# Refining a nanobody against the DnaB-binding domain of a DnaG primase

The target is a DNA primase DnaG DnaB-binding domain-containing protein from Myxococcota, possibly just one domain of it.

Target sequence: MLAAMAQGVSGAPDPMASQMAQLLAGSDLDELREIVKRWVAEAPTEGARRHYQELGGRLVDLKAALSENPVQPTAAELEQALTMMLKLAASRT

Starting nanobody: QLQLVESGGGLVQAGGSMRLSCAASRNIGDDLVGWHRQAPGKQRELVAKIFEDLIDYADSVKGRFTISRDNTKNTVYLQMNSLKVEDTAVYYCAALDFDEAKNYWGQGTQVTVSS

A model of the two together, with the target as the first chain:
């Protein structure tokens, strides 16, 4: 999981969207926050740390939005949206 | 901030057709946009949703309802055919903005199907 995130940040072509979708489904909001905090703490470079903070913050915010109200994306929709988020993060570095 | 305004509801006879519109205050082509409905005494349920090239329908409306998008008007439509009395509900447009991680809802439009 953490290594897959690091490769996405380093410009690897395919996103780890299904792994991130599984994380969103498998964690409550507090658990997700702790997982993201650990990713940030274990980042191999300062650049990776900043990417993990930004991406992790967006994942936490998305989890909160999904928990608030009943528009539930399908797995395919969520993976496609997460793929878009990963592409945008990579293109900004 | 996103505002959504539904229109096109009203009274229609069973077997008839109606088109609902959801006009957005900005481009919503990158949002997950859906139609939901709430009948009296029931919980709100998803009817149809669209995100990019992905479209999904509730089983109860498959083959009768069609969701579509006009990007030039920032509008999402719900074409409802072969209407039944059980389709009577308030219909809501909703959008999930993935960048803001926020849900937006319209105020709803009443659809009443008479027998």
């Amino acid at each position: 999981m953490l290594a897959a995130m690091a490769q996405g940040v380093s410009g690897a072509p395919d996103p780890m969207a299904s792994q991130m979708a599984q994380l969103l489904a498998g964690s409550d909001l507090d658990e997700l926050r702790e997982i993201v905090k650990r990713w940030v703490a274990e980042a191999p470079t300062e650049g990776a740390r900043r990417h993990y903070q930004e991406l992790g913050g967006r994942l936490v915010d998305l989890k909160a939005a999904l928990s608030e109200n009943p528009v539930q994306p399908t797995a395919a929709e969520l993976e496609q949206a997460l793929t878009m988020m990963l592409k945008l993060a990579a293109s900004r570095t | 901030q996103l505002q959504l305004v539904e229109s096109g509801g009203g009274l229609v006879q069973a077997g008839g057709s109606m088109r609902l519109s959801c006009a957005a205050s900005r481009n919503i082509g990158d949002d997950l946009v859906g139609w939901h409905r709430q009948a009296p005494g029931k919980q709100r349920e998803l009817v149809a949703k669209i995100f990019e090239d992905l479209i999904d329908y509730a089983d109860s409306v498959k083959g009768r309802f069609t969701i579509s998008r006009d990007n030039t008007k920032n509008t999402v439509y719900l074409q409802m055919n072969s209407l039944k009395v059980e389709d009577t509900a308030v219909y809501y447009c909703a959008a999930l903005d993935f960048d803001e991680a926020k849900n937006y809802w319209g105020q709803g439009t009443q659809v009443t199907v008479s027998s």

The site comprises two helical stretches of the target, Arg58 to Glu68 and Ala76 to Met85, and the loop between them. At the start, the nanobody's CDR2 lies mainly against the second stretch, CDR3 reaches both, and CDR1 and the framework meet the loop.

Numbering is sequential along each chain, and residues belong to the nanobody unless marked as the target's. Every structure and outcome here is computed; none is measured.

## Aspartate 30, glutamate 52 and aspartate 56, each to asparagine

This candidate is predicted to bind better than the starting nanobody and becomes the current lead. Asn52 keeps the hydrogen bond to target Gln80 but no longer packs against it. Position 30 loses a faint contact with target Met84, and position 56 grazes target Glu77 instead of Thr74. The contacts explain little, though removing three negative charges may ease repulsion from acidic target residues.

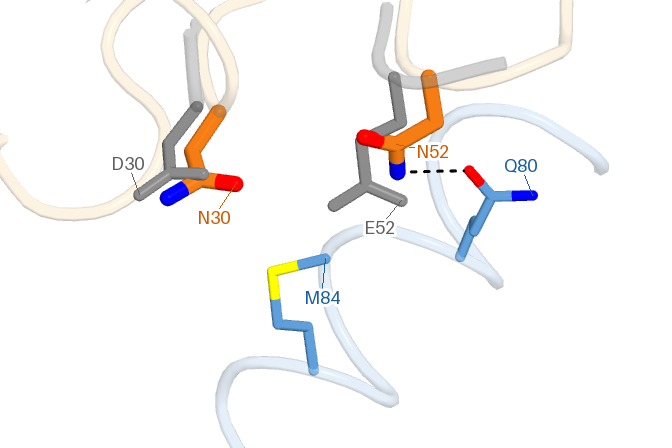
Glutamate 52 and aspartate 30 to asparagine, with old side chains gray, new ones orange, and target Gln80 and Met84 blue. Only one of the repeated predictions is pictured each time, with dashes for its possible hydrogen bonds; the text counts only contacts that most of the models share.

## Aspartate 99 to glycine, alanine 101 to isoleucine

The pair is predicted to improve binding, and both substitutions are carried forward. Asp99 formed a salt bridge with target Arg58, whereas Gly99 hydrogen-bonds to it through the backbone. Ile101 keeps alanine's contacts with target Asp61 and Leu62 and also reaches target Arg58 and Met85. The larger hydrocarbon side chain plausibly covers this helical surface better, although the two effects are not separated here.

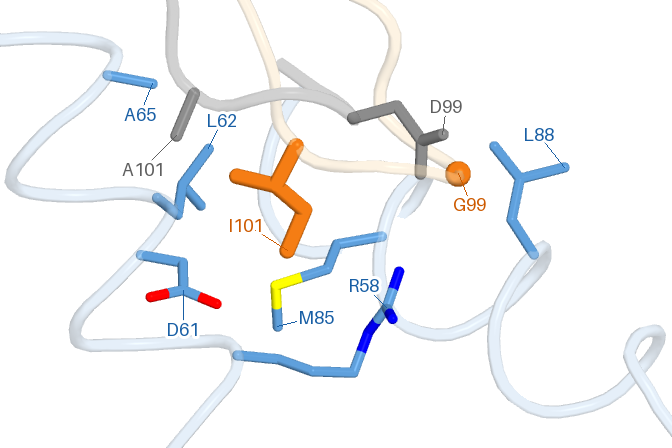
Alanine 101 to isoleucine and aspartate 99 to glycine, with target Arg58, Asp61, Leu62 and Met85.

## Aspartate 31 to valine, valine 33 to methionine, isoleucine 101 to leucine

The calculation disfavors this candidate, so the lead stands. Positions 31 and 33 make no lasting target contact before or after. Leu101 retains most of isoleucine's partners but loses target Met85. Side-chain shape may matter at 101, but indirect effects of the other substitutions are also possible.

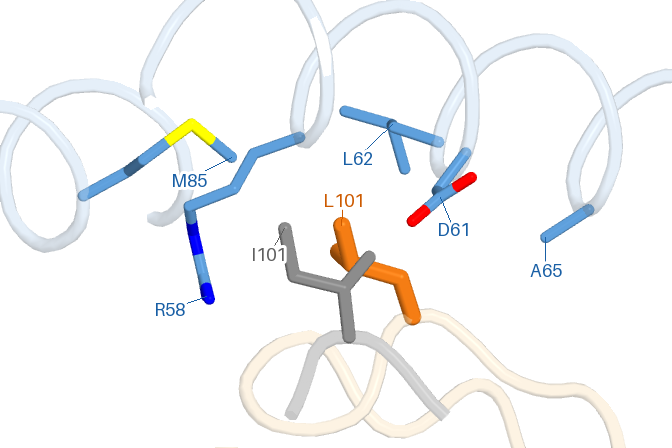
Isoleucine 101 to leucine, with target Arg58, Asp61, Leu62 and Met85.

## Valine 33 to isoleucine, phenylalanine 51 to tyrosine

This pair is predicted to bind more weakly and is dropped. Position 33 stays out of the interface. Tyr51 keeps the ring's packing against target Gln80 and Ala81 and adds target Glu77. Meanwhile Asn30 leaves target Met84 and His36 loses its hydrogen bond to target Asn69, so losses elsewhere may offset the local gain.

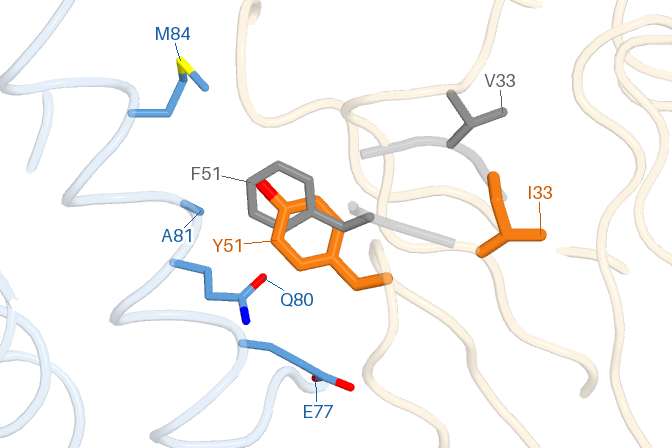
Phenylalanine 51 to tyrosine and valine 33 to isoleucine, with target Glu77, Gln80 and Ala81.

## Leucine 96 to methionine, phenylalanine 98 to threonine, glycine 99 to tryptophan

Predicted binding is far worse, and the candidate cannot be placed reliably on the target. In the current lead, Leu96 rests against target Ala65 and Leu66, and Phe98 against target Leu62, Ala81 and Met84. Threonine probably cannot cover that hydrophobic patch, and tryptophan may disturb the backbone that meets target Arg58.

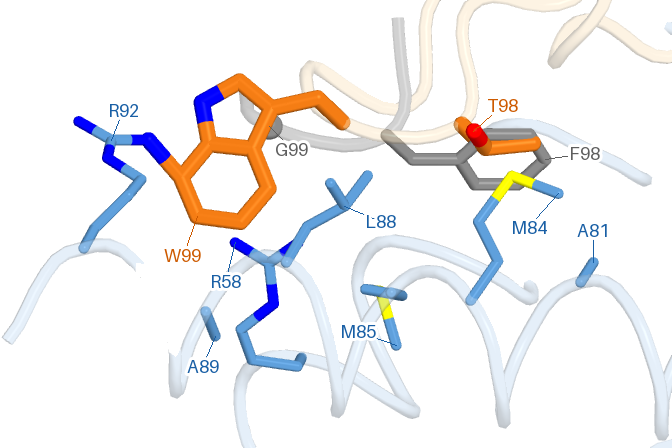
Phenylalanine 98 to threonine and glycine 99 to tryptophan, with target Arg58, Ala81 and Met84.

## Phenylalanine 51 to isoleucine, leucine 54 to histidine

These substitutions are predicted to impair binding. Ile51 still touches target Gln80 but loses target Ala81, while His54 keeps target Ala76 and Gln80 but loses target Glu77. An aromatic ring at 51 paired with a nonpolar leucine at 54 seems to fit this helix more closely.

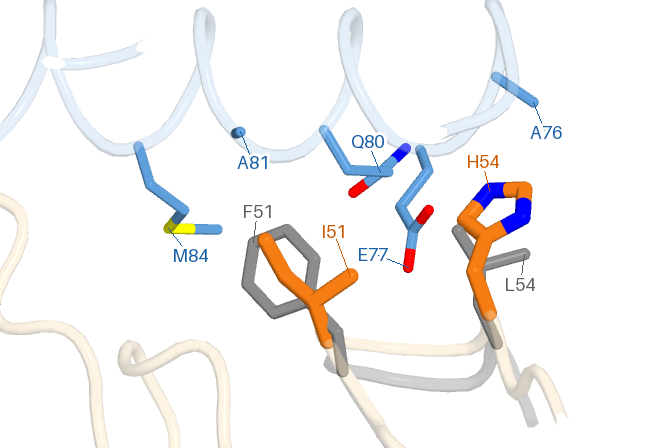
Phenylalanine 51 to isoleucine and leucine 54 to histidine, with target Ala76, Glu77, Gln80 and Ala81.

## Glycine 29 to isoleucine, asparagine 56 to aspartate, isoleucine 101 to alanine

This candidate is inferior by the score. Position 29 has no stable target contact either way, and Asp56 restores a negative charge while losing a marginal contact with target Thr74. Ala101 no longer reaches target Arg58 or Met85, which is consistent with a need for bulk there.

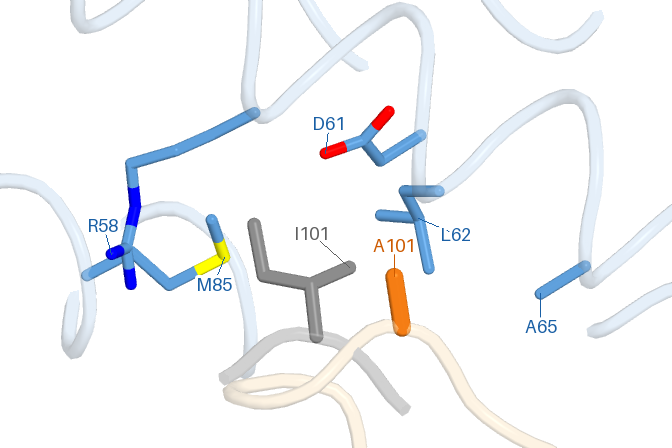
Isoleucine 101 to alanine, with target Arg58, Asp61, Leu62 and Met85.

## Asparagine 30 to serine, leucine 32 to glycine, asparagine 56 to serine

The three together are predicted to bind worse. Ser30 packs against target Met84 as asparagine did, and position 56 remains peripheral. Gly32 gives up leucine's glancing contact with target Leu66. Such small differences hardly explain the result, though glycine may make CDR1 less ordered.

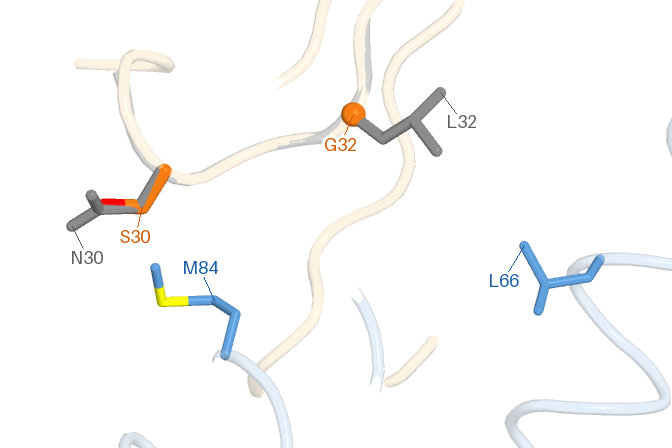
Asparagine 30 to serine and leucine 32 to glycine, with target Leu66 and Met84.

## Phenylalanine 51 to tyrosine

On its own, this substitution is disfavored by the calculation, and the lead keeps Phe51. Tyrosine again adds packing against target Glu77, and contacts form with target loop residues Val71, Gln72 and Pro73. However, Asn30 again parts from target Met84, and His36 from target Asn69. A single added hydroxyl thus appears to redistribute contacts across the site.

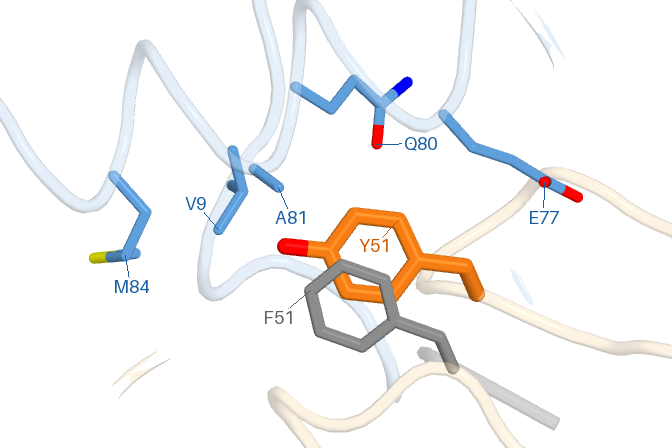
Phenylalanine 51 to tyrosine, with target Glu77, Gln80, Ala81 and Met84.

## Lysine 49 to tyrosine, phenylalanine 98 to leucine, isoleucine 101 to leucine

This candidate is predicted to bind far more weakly, with no dependable binding geometry. Tyrosine cannot reproduce the salt bridge from Lys49 to target Glu77. The two leucines also reshape the side chains that met target Leu62 and its neighbors. Charge pairing and hydrophobic fit may both suffer, but their shares are unknown.

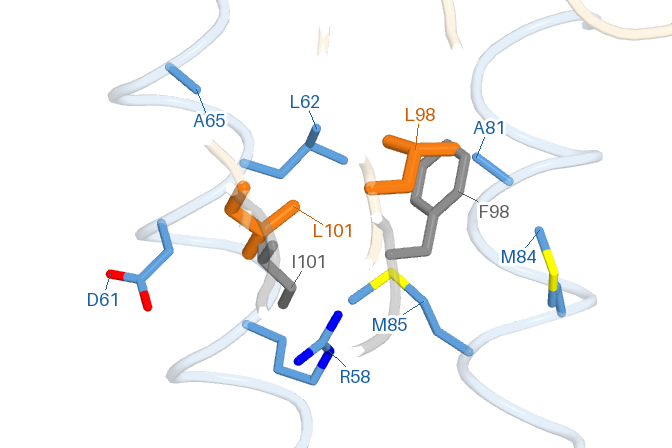
Isoleucine 101 and phenylalanine 98 to leucine, with target Arg58, Leu62, Ala81 and Met85.

## Phenylalanine 51 to glycine, glycine 99 to lysine, isoleucine 101 to methionine

The calculation strongly disfavors this set and finds no convincing complex. Gly51 removes the ring that lay against target Gln80 and Ala81, and Met101 replaces a branched side chain with a more flexible one. Lys99 brings positive charge to a position that bonded to target Arg58, so repulsion may contribute.

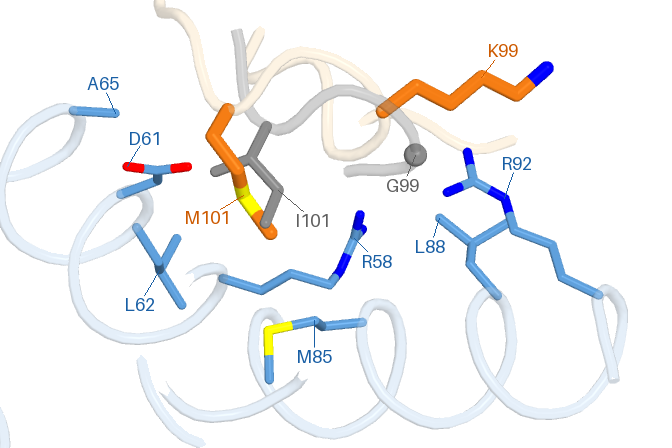
Isoleucine 101 to methionine and glycine 99 to lysine, with target Arg58, Asp61, Leu62 and Met85.

## Leucine 54 to arginine, glycine 99 to arginine, asparagine 103 to histidine

This candidate is far inferior by the score, and its placement is uncertain. It gives up Leu54, which packed along the second target helix, and Asn103, which hydrogen-bonded to target Glu68 and the backbone of target Ala65. Tryptophan, lysine and arginine at 99 all accompany large losses. Bulk may be unwelcome there, although none is tested alone.

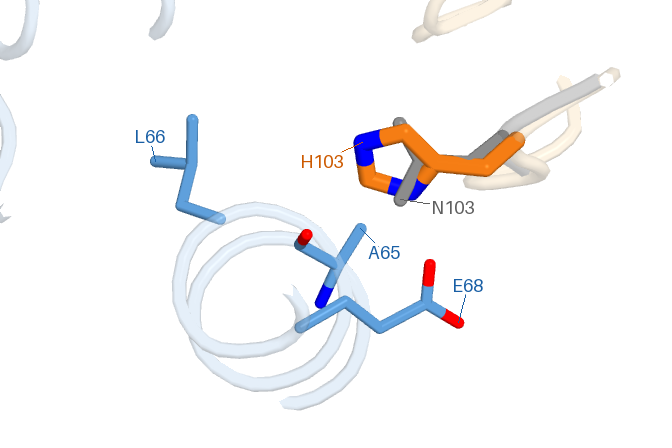
Asparagine 103 to histidine, overlaid on the earlier design's pose, with target Ala65, Leu66 and Glu68.

## Glycine 29 to isoleucine, aspartate 31 to valine, phenylalanine 51 to tyrosine

This combination is predicted to bind more tightly and becomes the current lead. Tyr51 adds target Glu77, Leu32 packs against target Val71 and Pro73, and Lys49 bonds to the backbone of target Gln72. As before, Asn30 and His36 lose their contacts with target Met84 and Asn69, respectively.

Neither Ile29 nor Val31 holds a steady target contact, so the contacts do not readily explain the gain. Altered CDR1 shape or reduced negative charge may help. Each substitution has appeared in a disfavored candidate, and Tyr51 was disfavored alone, so a setback in one context need not rule a residue out.

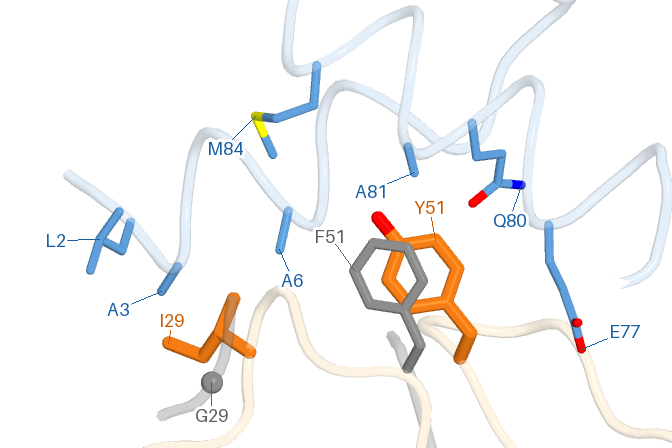
Phenylalanine 51 to tyrosine and glycine 29 to isoleucine, with target residues including Glu77, Gln80, Ala81 and Met84.

## Leucine 32 to methionine

The calculation favors this single substitution, and it joins the lead. Leucine touched target Val71, Pro73 and Glu77, whereas methionine keeps only target Pro73, and framework Leu46 now meets target Val71. The unbranched side chain may let the target loop settle more comfortably. Touching more residues does not necessarily mean a better fit.

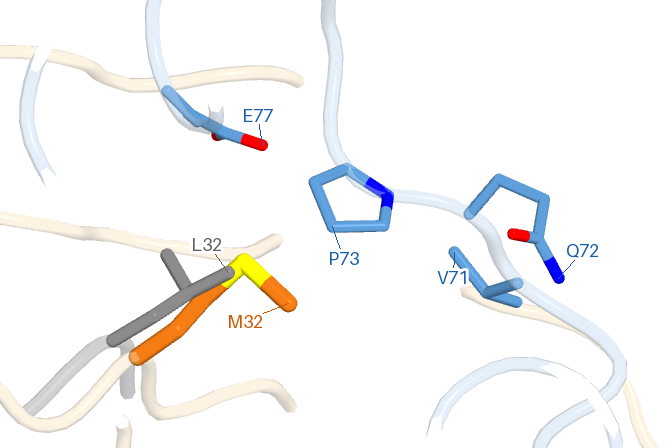
Leucine 32 to methionine, with target Val71, Gln72, Pro73 and Glu77.

## Tyrosine 51 to phenylalanine, asparagine 52 to glutamate, isoleucine 101 to alanine

Restoring these starting residues is predicted to impair binding. Phe51 has the same partners as tyrosine, but Glu52 packs against target Gln80 without asparagine's hydrogen bond. Target Arg58 loses both its packing with position 101 and its bond to the Gly99 backbone. These losses suggest, without proving, that positions 52 and 101 are responsible.

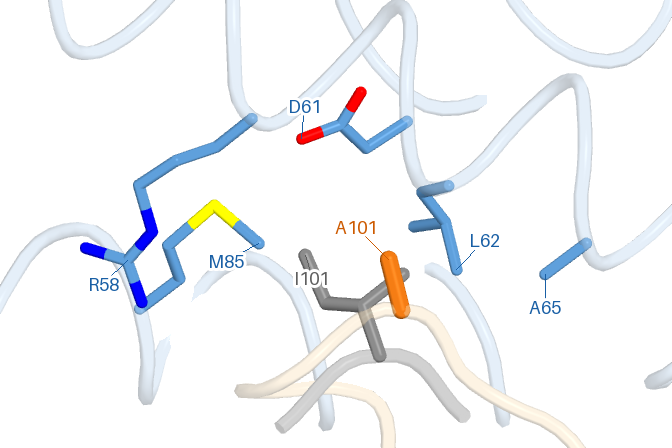
Isoleucine 101 to alanine, with target Arg58, Asp61 and Leu62.

## Methionine 32 to valine, lysine 49 to asparagine

This pair is predicted to bind far worse, and the nanobody shifts on the target. Val32 only brushes target Pro73 and nearby residues. Asn49 bonds to the backbone of target Gln72 but loses lysine's packing and its salt bridge with target Glu77. Both replacements of Lys49 accompany large losses, which suggests that its length and charge help anchor the complex.

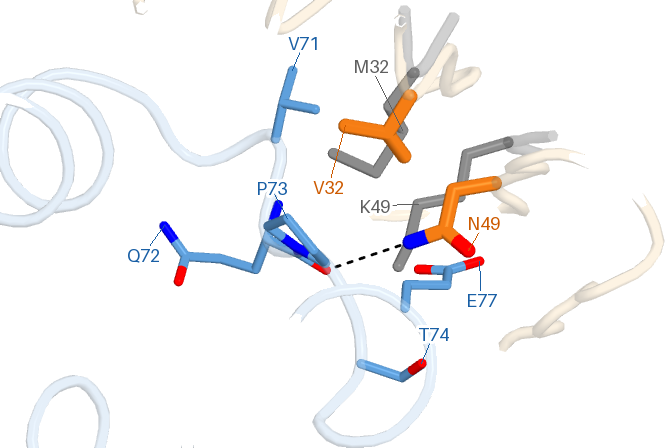
Lysine 49 to asparagine and methionine 32 to valine, with target Val71, Gln72, Pro73 and Glu77.

## Isoleucine 101 to valine, asparagine 103 to serine

The calculation strongly disfavors these two substitutions. Val101 keeps target Leu62 and gains target Ala65 but loses target Arg58 and Asp61. Ser103 lacks the hydrogen bond to the backbone of target Ala65 and merely grazes target Asn69. Both changes are chemically conservative, yet the shorter side chains apparently cannot reach the same partners.

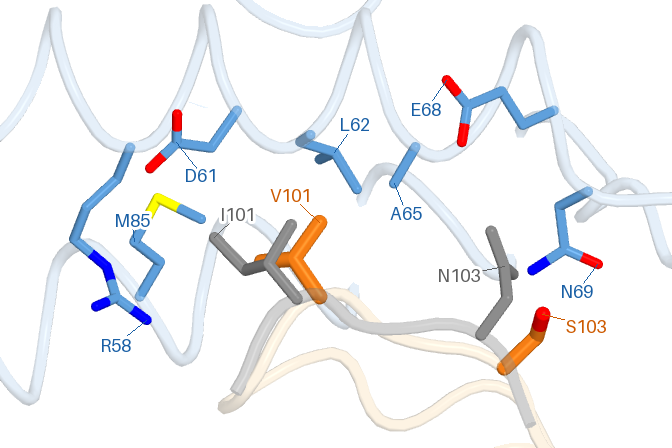
Isoleucine 101 to valine and asparagine 103 to serine, with target Arg58, Asp61, Ala65 and Asn69.

## The final design and what the target wants

The best design is the lead obtained with leucine 32 to methionine. It also carries Ile29, Asn30, Val31, Tyr51, Asn52, Asn56, Gly99 and Ile101. It is predicted to bind far better than the start, with moderate confidence in the modelled interface.

Final sequence: QLQLVESGGGLVQAGGSMRLSCAASRNIINVMVGWHRQAPGKQRELVAKIYNDLINYADSVKGRFTISRDNTKNTVYLQMNSLKVEDTAVYYCAALDFGEIKNYWGQGTQVTVSS

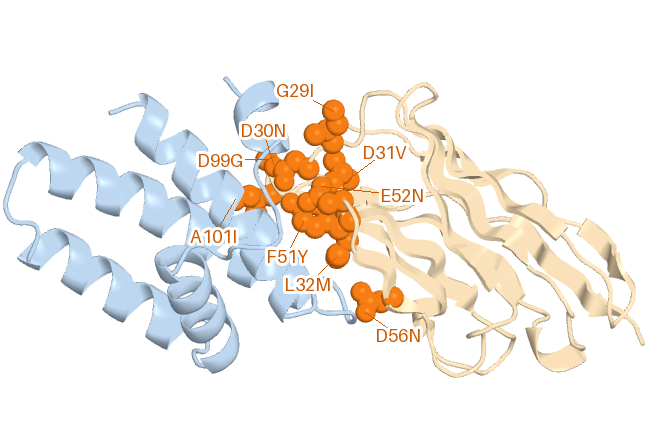
The final complex, with the target pale blue, the nanobody pale orange and side chains that differ from the start as orange spheres.

In CDR3, the predictions favor an aromatic Phe98 against target Leu62 and Ala81, a small Gly99 whose backbone meets target Arg58, and a branched, hydrophobic Ile101 across target Arg58, Asp61 and Leu62. Asn103 supplies an amide that reaches the backbone of target Ala65.

In CDR2, they favor a positive Lys49 paired with target Glu77, an aromatic ring at 51 and a nonpolar Leu54 along the helix. Neutral Asn52 and Asn56 hydrogen-bond to target Gln80 and Glu77, respectively. Tyrosine at 51 is favored only alongside Ile29 and Val31, and in that setting a flexible Met32 in CDR1 suits target Pro73.

The predictions argue against replacing Lys49 or Phe98, adding bulk at 99, removing the ring at 51, or shortening 101 and 103. Most of these preferences come from combined substitutions, so they are less certain for any one residue.